The target is a CSD domain-containing protein from Aspergillus, possibly a single domain of it.

Target sequence: MPQGVVVFFDPQGYGVISQDSSEQKFPFYGTDIVVGEDEEPSFPHPTTKVQFEVEEQDGQKLAVKIKFIN

Starting antibody Fv, numbered sequentially along each chain: VH: EVQLVESGGGLVQPGGSLRLSCAASGFSLGFDIIHWVRQAPGKGLEWVAATLASRGITTYADSVKGRFTISADTSKNTAYLQMNSLRAEDTAVYYCARGIILDEAAMDYWGQGTLVTVSS VL: DIQMTQSPSSLSASVGDRVTITCRASQSIYDVLAWYQQKPGKAPKLLIYSASTLQSGVPSRFSGSRSGTDFTLTISSLQPEDFATYYCQQTYNGYTFGQGTKVEIK

Predicted starting complex, target first:
């Protein structure tokens, strides 16, 4: 399961994650953040640690199923 | 090659309306951030509006909220700025610009600009 | 709203000079800042994004740096084509530009 950090997140609902091991960057959308049933959504500030999956759409690789860790 | 071409500028009276177009080529407009930025004569840059059409996201500067509407027609690869209730202070060259998410929506390609003059 | 205070508003310099332009954010924007160059009658050109990342095709004499909420654009050796107006822009929350810095020939 890839892990990384949020580099940037616009409050409008899009951002960038940098993968820890590769430093490869992936765009993501706020709607792809997975929140537990009893949890309030947290704002993905820069430096927020995440785990995620990579999905290819229209020739672009996106971070999806994003979970905050720690 | 990435290109943006603005059109639709002109002379309009205060209280009037004008619709600007931004025709994009070399990329699919709906997946990038499309901005409108204006520059009054002899003045600095002022961001006006942005859209990420594939996600239905729109954002406006406070100075234009309620008067301007940004939209896109992805089948024509074109963004629009509908400007209503125009005021003299809206006089400016209007640019459209592209920002890609990976570059934090920084504006890497700009059109040539189209002049809007609001005057009696 | 996040305000970007840019200084100086103008400066005069000679070819070969080291030029430094600063921009201060009214709150933390992390590294989410871009720099642009604009020549009269032309659209702006992106120089730097993420505070220090050089856009493709931009000469290496341009560099950007950050200290807290203070951001700096440096031109290490000014060239004739560098006489222009420079703008910073935050893209962290909204897309606010600084007021601009005009770099003129001395």
């Amino acid at each position: 399961m890839p892990q990384g950090v949020v580099v940037f997140f616009d409050p409008q609902g899009y951002g960038v994650i940098s993968q820890d091991s590769s430093e490869q960057k992936f765009p993501f959308y706020g709607t792809d953040i997975v929140v537990g049933e009893d949890e309030e959504p947290s704002f993905p500030h820069p430096t927020t640690k995440v785990q995620f999956e990579v999905e290819e759409q229209d020739g672009q690789k996106l971070a999806v199923k994003i979970k905050f860790i720690n | 090659e990435v290109q943006l071409v603005e059109s639709g500028g002109g002379l309009v009276q205060p209280g009037g309306s004008l619709r600007l177009s931004c025709a994009a080529s070399g990329f699919s407009l709906g997946f990038d951030i499309i901005h409108w930025v204006r520059q009054a004569p002899g003045k600095g840059l002022e961001w006006v509006a942005a859209t990420l059409a594939s996600r239905g996201i729109t954002t406006y500067a406070d100075s234009v909220k309620g008067r301007f509407t940004i939209s896109a027609d992805t089948s024509k690869n074109t963004a629009y700025l509908q400007m209503n209730s125009l005021r003299a202070e809206d006089t400016a060259v209007y640019y459209c610009a592209r920002g890609i998410i990976l570059d934090e929506a920084a504006m890497d390609y700009w059109g040539q600009g189209t002049l809007v003059t609001v005057s009696s | 709203d996040i305000q970007m205070t840019q200084s100086p508003s103008s400066l005069s310099a000679s070819v070969g000079d080291r030029v430094t332009i600063t921009c201060r954010a009214s709150q933390s924007i992390y590294d989410v800042l871009a720099w642009y160059q604009q020549k009269p009658g032309k659209a702006p050109k992106l120089l730097i994004y993420s505070a220090s990342t050089l856009q493709s095709g931009v000469p290496s004499r341009f560099s950007g740096s950050r200290s807290g909420t203070d951001f700096t654009l440096t031109i290490s050796s000014l060239q004739p084509e560098d006489f222009a107006t420079y703008y910073c822009q935050q893209t962290y929350n909204g897309y606010t530009f600084g007021q601009g810095t005009k770099v003129e020939i001395k």

Every structure and binding effect described here is computed, not measured.

The first design carries VL p.Tyr92His/p.Tyr95Phe in CDR-L3, where Tyr92 grazes target Phe8 to Pro11, Phe43, His45 and Pro46, and Tyr95 hydrogen-bonds to target Asp10 and Tyr14. The pair merits attention because it greatly improves predicted binding, and it becomes the parent. VL His92 brushes fewer residues, VL Phe95 lacks the hydrogen-bonding hydroxyl, and VH Ala105 leaves target Tyr14. These losses do not explain the gain.

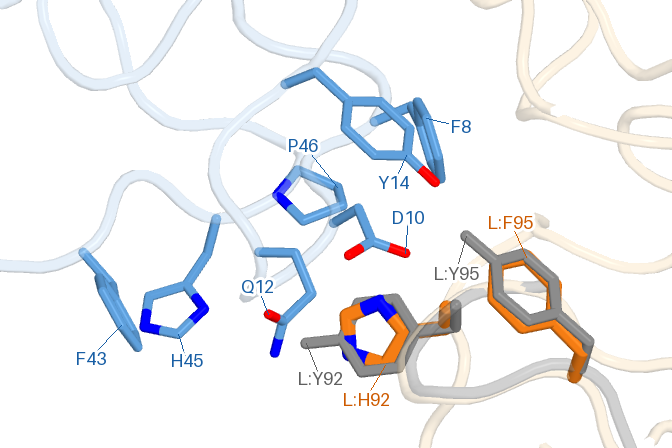
VL p.Tyr92His/p.Tyr95Phe near target Asp10, Tyr14 and Pro46, with old side chains gray, new ones orange and target residues blue. Here and below, any dashes link polar atoms that lie close in one sampled model; the text follows the consensus of the predictions, so the two can differ.

VH p.Thr59Asp/p.Ile101Leu alters a CDR-H2 threonine resting against target Gln12 and a CDR-H3 isoleucine covering target Tyr14, Gly15, Pro27 and Tyr29. With both in place, predicted engagement is far worse than the parent's. VH Asp59 still meets Gln12, but VH Leu101 loses Gly15 and VH Leu102 loses target Phe26. Altered branching or the added charge may be responsible.

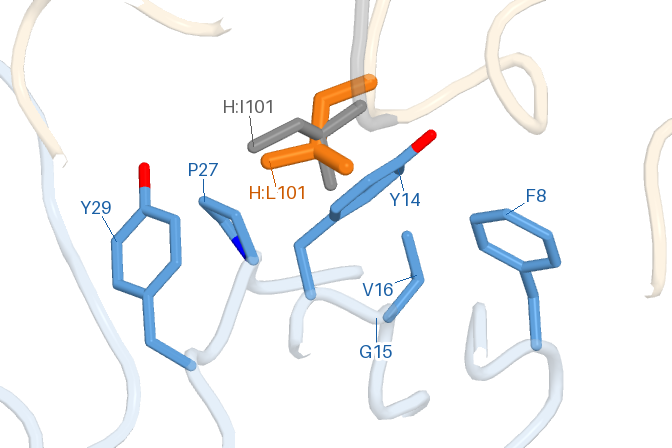
VH p.Ile101Leu beside target Tyr14, Gly15, Pro27 and Tyr29.

VH p.Phe31Gly/VL p.Val32Asn replaces a CDR-H1 ring skimming target Asp58 and a CDR-L1 valine lying against target Phe8. When both are applied, binding should weaken sharply. VH Gly31 only grazes target Gln60, and VL Asn32 sits loosely by target Val7, Phe8 and Pro46. Both remove hydrophobic surface, so the cost cannot be assigned to either.

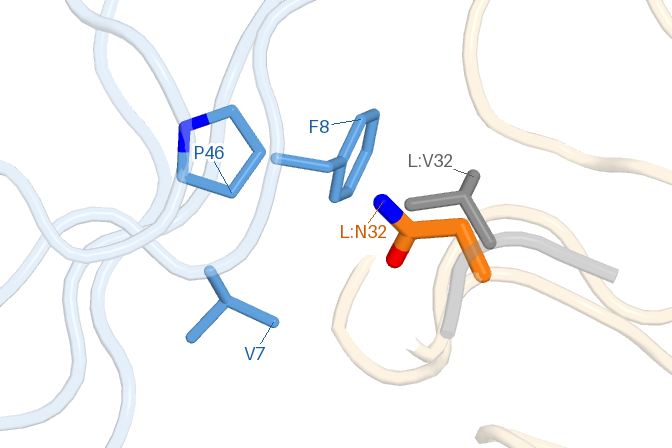
VL p.Val32Asn with target Val7, Phe8 and Pro46.

In CDR-L1, VL p.Tyr30Lys/p.Val32Arg changes the residues facing target Pro46 and Phe8, respectively. Next to the parent, this variant is predicted to bind far worse. It cannot be placed reliably, perhaps because two long cations suit these nonpolar rings poorly.

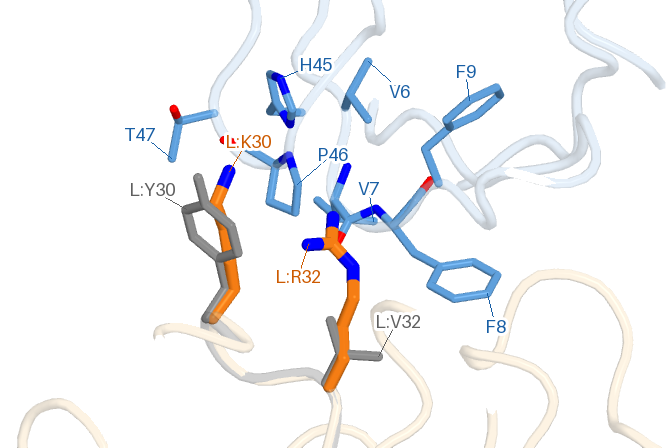
VL p.Tyr30Lys/p.Val32Arg near target Phe8 and Pro46, overlaid on the parent's pose.

VH p.Arg55Asn/p.Leu102Tyr affects a CDR-H2 arginine lying along target Tyr29 and a CDR-H3 leucine nestled among target Val16, Lys25, Phe26 and Pro27. If both are introduced, the predicted verdict is severe impairment. No dependable complex emerges. Asparagine may be too short, or tyrosine too bulky.

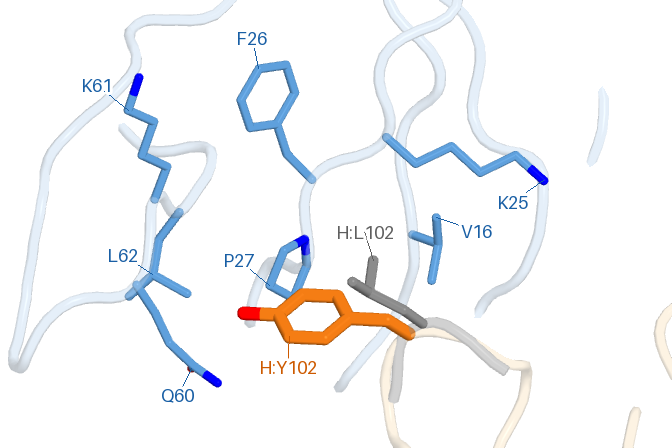
VH p.Leu102Tyr among target Val16, Lys25, Phe26 and Pro27, overlaid on the parent's pose.

VH p.Ile101Tyr/p.Leu102Val changes both CDR-H3 residues spanning the target strands around Tyr14 and Pro27. The pair is notable because it greatly impairs predicted binding. The binding mode becomes uncertain, suggesting that enlarging one side chain while shortening its neighbor spoils a close fit.

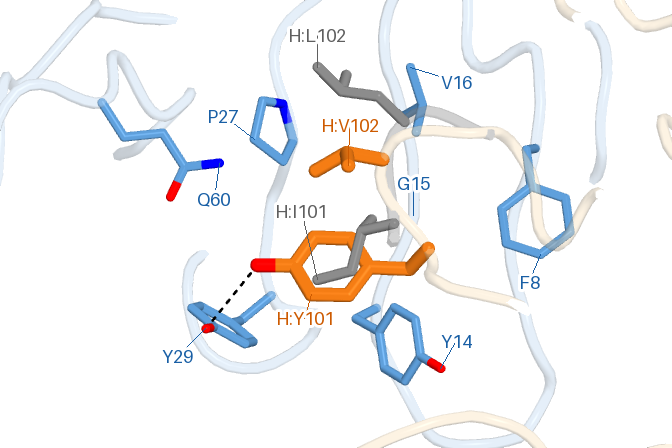
VH p.Ile101Tyr/p.Leu102Val near target Tyr14, Val16, Pro27 and Tyr29.

VH p.Phe31Gly/VL p.Phe95Tyr alters two rings in light contact, the first with target Asp58 and the second with target Asp10 and Tyr14. With these in place, the modelled engagement falls far below the parent's. VH Gly31 has no lasting partner, while VL Tyr95 regains its Asp10 hydrogen bond and meets target Phe8. Several other contacts form, although VL Asn93 leaves target Pro11. Both designs with VH Gly31 fare badly, making glycine a suspect without isolating it.

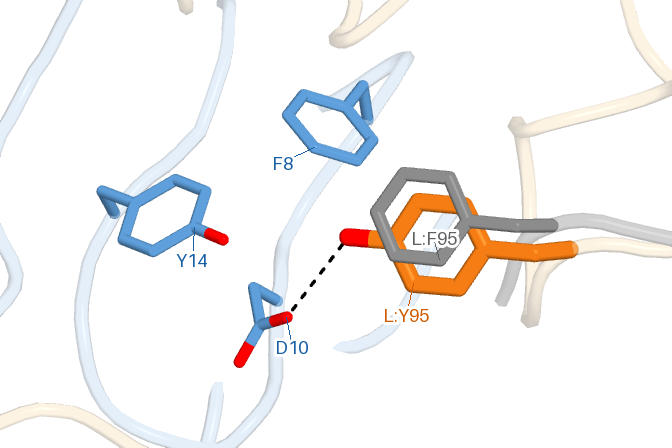
VL p.Phe95Tyr with target Phe8, Asp10 and Tyr14, the parent overlaid on the new pose.

VH p.Gly30Arg/p.Asp103Lys changes positions in CDR-H1 and CDR-H3 that make no consistent contact with the target. When both are applied, binding should strengthen, and this design becomes the parent. VH Arg30 just reaches target Asp58, VH Phe31 settles against that residue, and VH Lys103 remains unengaged. Added positive charge plausibly suits this acidic target, though the two contributions are not separated.

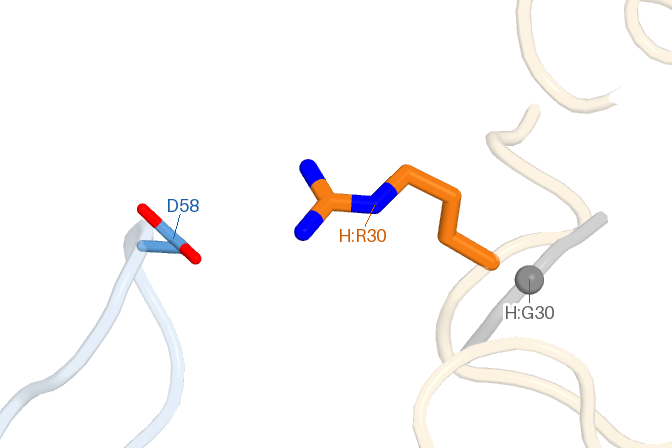
VH p.Gly30Arg beside target Asp58.

VH p.Thr59Ser removes a methyl group from a residue now only brushing target Gln12. Compared with the parent, the variant is predicted to bind about equally well, and it is not retained. Serine rests against Gln12, so the methyl appears dispensable.

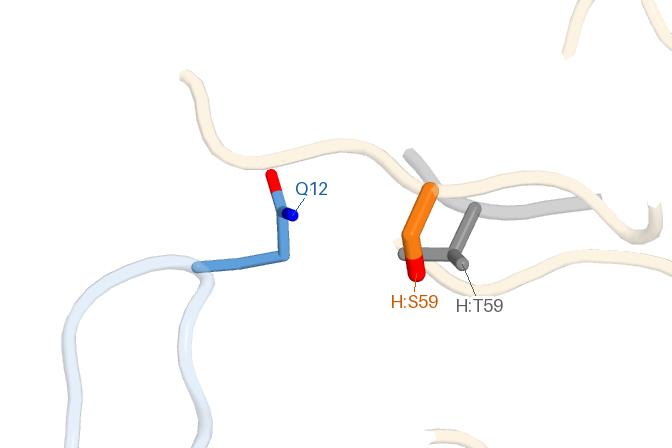
VH p.Thr59Ser beside target Gln12.

VL p.Val32Asn now appears alone, replacing the valine against target Phe8. If it is introduced, the computed verdict is improvement, giving a new parent. The amide hydrogen-bonds to the backbone of target Val7, and VL Tyr30 gains target Thr47. Satisfying an exposed backbone group probably repays the lost nonpolar contact. This casts further suspicion on VH p.Phe31Gly in the earlier pairing, although the parent differed.

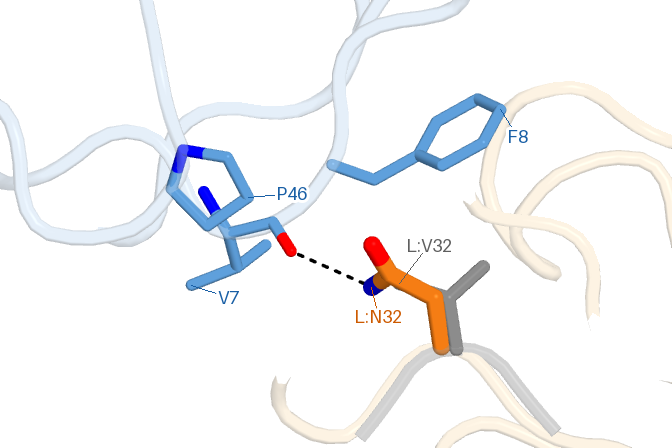
VL p.Val32Asn with target Val7, Phe8 and Pro46.

VH p.Arg30Phe replaces an arginine that by now forms a salt bridge with target Asp58. The mutation is instructive because it leaves predicted binding about the same; the parent stays. Phenylalanine finds no regular partner, VH Phe31 loses target Gln60, and VH Ile101 gains target Tyr29. The salt bridge may be worth little, or the shifts may offset its loss.

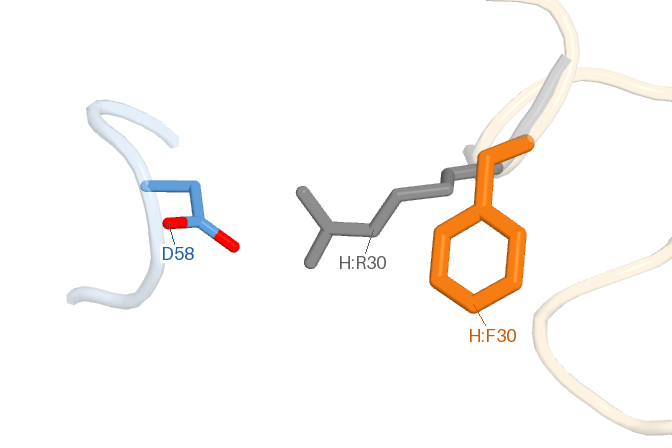
VH p.Arg30Phe near target Asp58.

VH p.Arg55Tyr/p.Leu102Tyr replaces the arginine that lies along target Tyr29 and hydrogen-bonds to target Thr31, together with the leucine contacting target Val16 and Lys25 to Pro27. With both tyrosines in place, engagement is predicted to be far poorer. No trustworthy arrangement is found. Rigid rings may match neither arginine's flexible reach nor leucine's compact shape.

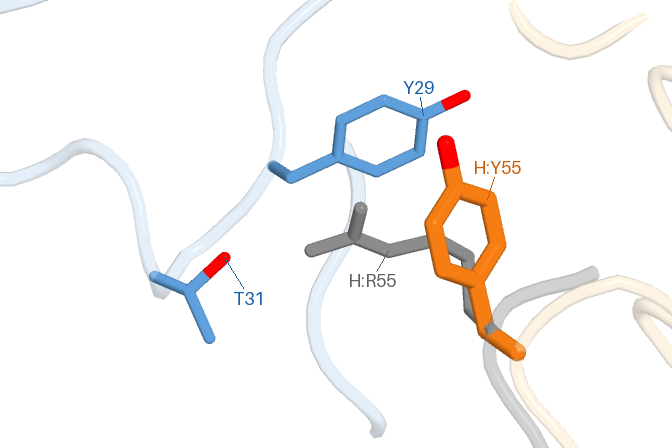
VH p.Arg55Tyr near target Tyr29 and Thr31, overlaid on the parent's pose.

VH p.Glu104Pro/VL p.Thr91Ala alters two neighbors of target Phe8, the CDR-H3 glutamate leaning on it and the CDR-L3 threonine grazing it. When both are applied, binding should weaken greatly. The complex is poorly defined. Proline may distort CDR-H3, and both mutations shorten side chains around the ring.

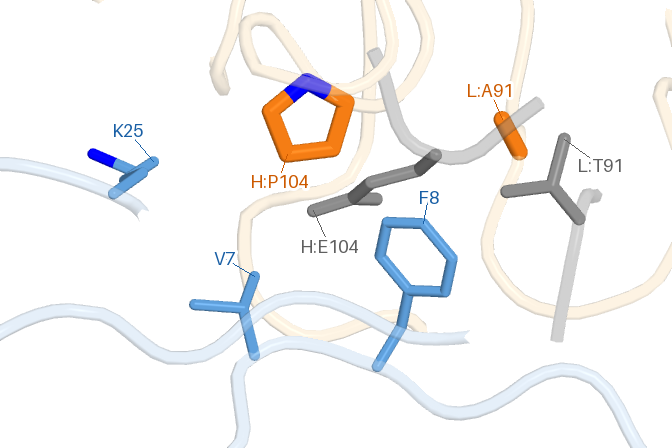
VH p.Glu104Pro/VL p.Thr91Ala near target Val7, Phe8 and Lys25.

VH p.Arg55Tyr/VL p.Tyr30His changes the arginine at target Tyr29 and Thr31 and the tyrosine covering target Pro46 and Thr47. Beside the parent, this variant is expected to bind far worse. Its placement is unreliable. Every replacement of VH Arg55 has accompanied a large loss, though always with a second mutation, and here the smaller histidine could contribute.

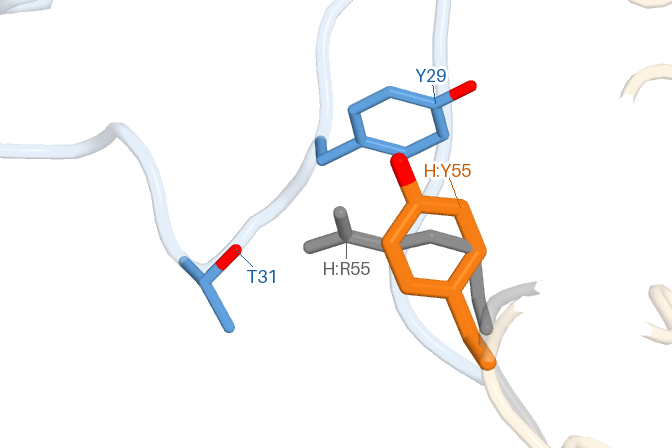
VH p.Arg55Tyr beside target Tyr29 and Thr31, superposed on the parent's pose.

VH p.Leu102Tyr/VL p.Ser50Gln pairs the leucine between target Val16 and Pro27 with a CDR-L2 serine just reaching target Lys25. If both are introduced, the predicted result is heavy impairment. No convincing complex forms. VH Tyr102 has now fared badly with three different partners, which suggests, without proving, that the site cannot accommodate it.

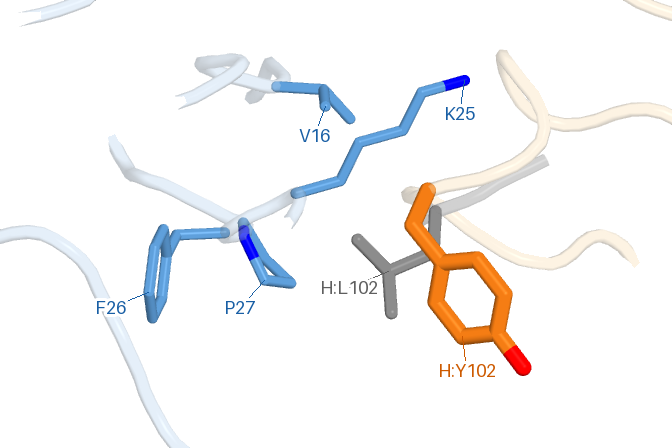
VH p.Leu102Tyr with target Val16, Lys25, Phe26 and Pro27.

VL p.Asn32Trp replaces the amide bonded to the backbone of target Val7. It deserves a look because, on its own, it greatly impairs predicted binding. Tryptophan lies against target Phe8 and Pro46, and VH gains some contacts, but the hydrogen bond disappears, VL Tyr30 loses target Thr47 and VL Asn93 loses target Pro11. The bulky ring probably displaces neighboring VL loops.

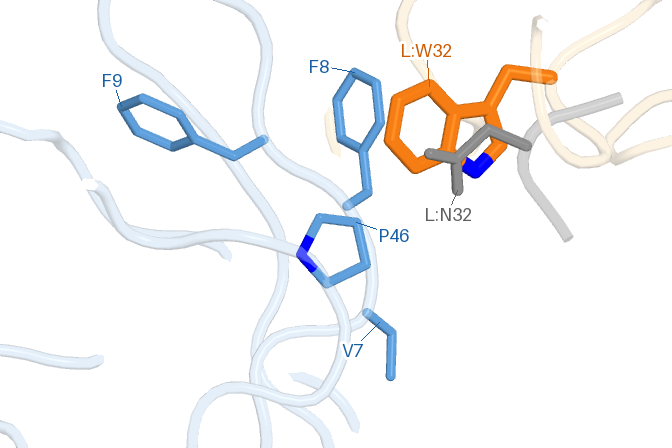
VL p.Asn32Trp among target Val7, Phe8, Phe9 and Pro46.

VH p.Ile33Glu/p.Ile57Val alters CDR-H1 and CDR-H2 isoleucines that both contact target Tyr14, the latter also meeting target Gln12. With these in place, predicted engagement is far below the parent's. The binding mode is unresolved. A carboxylate against the aromatic ring is a plausible cause, though the shorter valine may also matter.

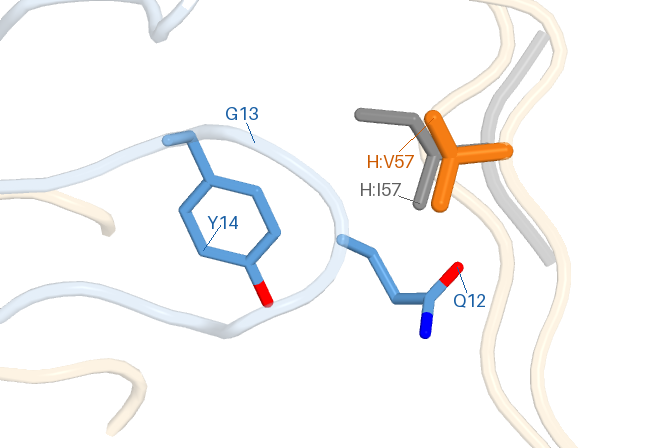
VH p.Ile57Val near target Gln12, Gly13 and Tyr14, overlaid on the parent's pose.

The best design overall combines VH p.Gly30Arg/p.Asp103Lys with VL p.Val32Asn/p.Tyr92His/p.Tyr95Phe. It is predicted to bind far better than the start, with a confidently modelled interface.

Final sequence: VH: EVQLVESGGGLVQPGGSLRLSCAASGFSLRFDIIHWVRQAPGKGLEWVAATLASRGITTYADSVKGRFTISADTSKNTAYLQMNSLRAEDTAVYYCARGIILKEAAMDYWGQGTLVTVSS VL: DIQMTQSPSSLSASVGDRVTITCRASQSIYDNLAWYQQKPGKAPKLLIYSASTLQSGVPSRFSGSRSGTDFTLTISSLQPEDFATYYCQQTHNGFTFGQGTKVEIK

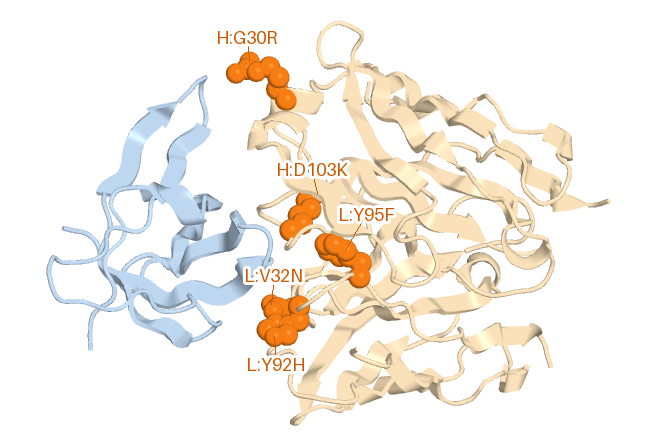
The final complex, with the target pale blue, the binder pale orange and side chains differing from the start as orange spheres.

For this target, the predictions favor a close-fitting aliphatic core: VH Ile33, Leu52, Ile57 and Ile101 around target Tyr14, and VH Leu102 against target Val16 and Lys25 to Pro27. They also favor keeping VH Arg55 at target Tyr29 and Thr31, VH Phe31 at target Asp58 and Gln60, and VH Glu104 at target Phe8. Much of this rests on paired mutations.

On VL, position 32 does best with a small amide that can bond to the backbone of target Val7, while Tyr30 and His92 cover target Pro46 and Asn93 meets target Pro11. VL His92 and Phe95 are favored as a pair, as are VH Arg30 and Lys103, although VH 30 also tolerates phenylalanine and VH 59 accepts serine.

The predictions argue against tryptophan at VL 32 and, less directly, against long cations in CDR-L1, aromatic rings at VH 55, 101 or 102, charge at VH 33, glycine at VH 31 and proline at VH 104.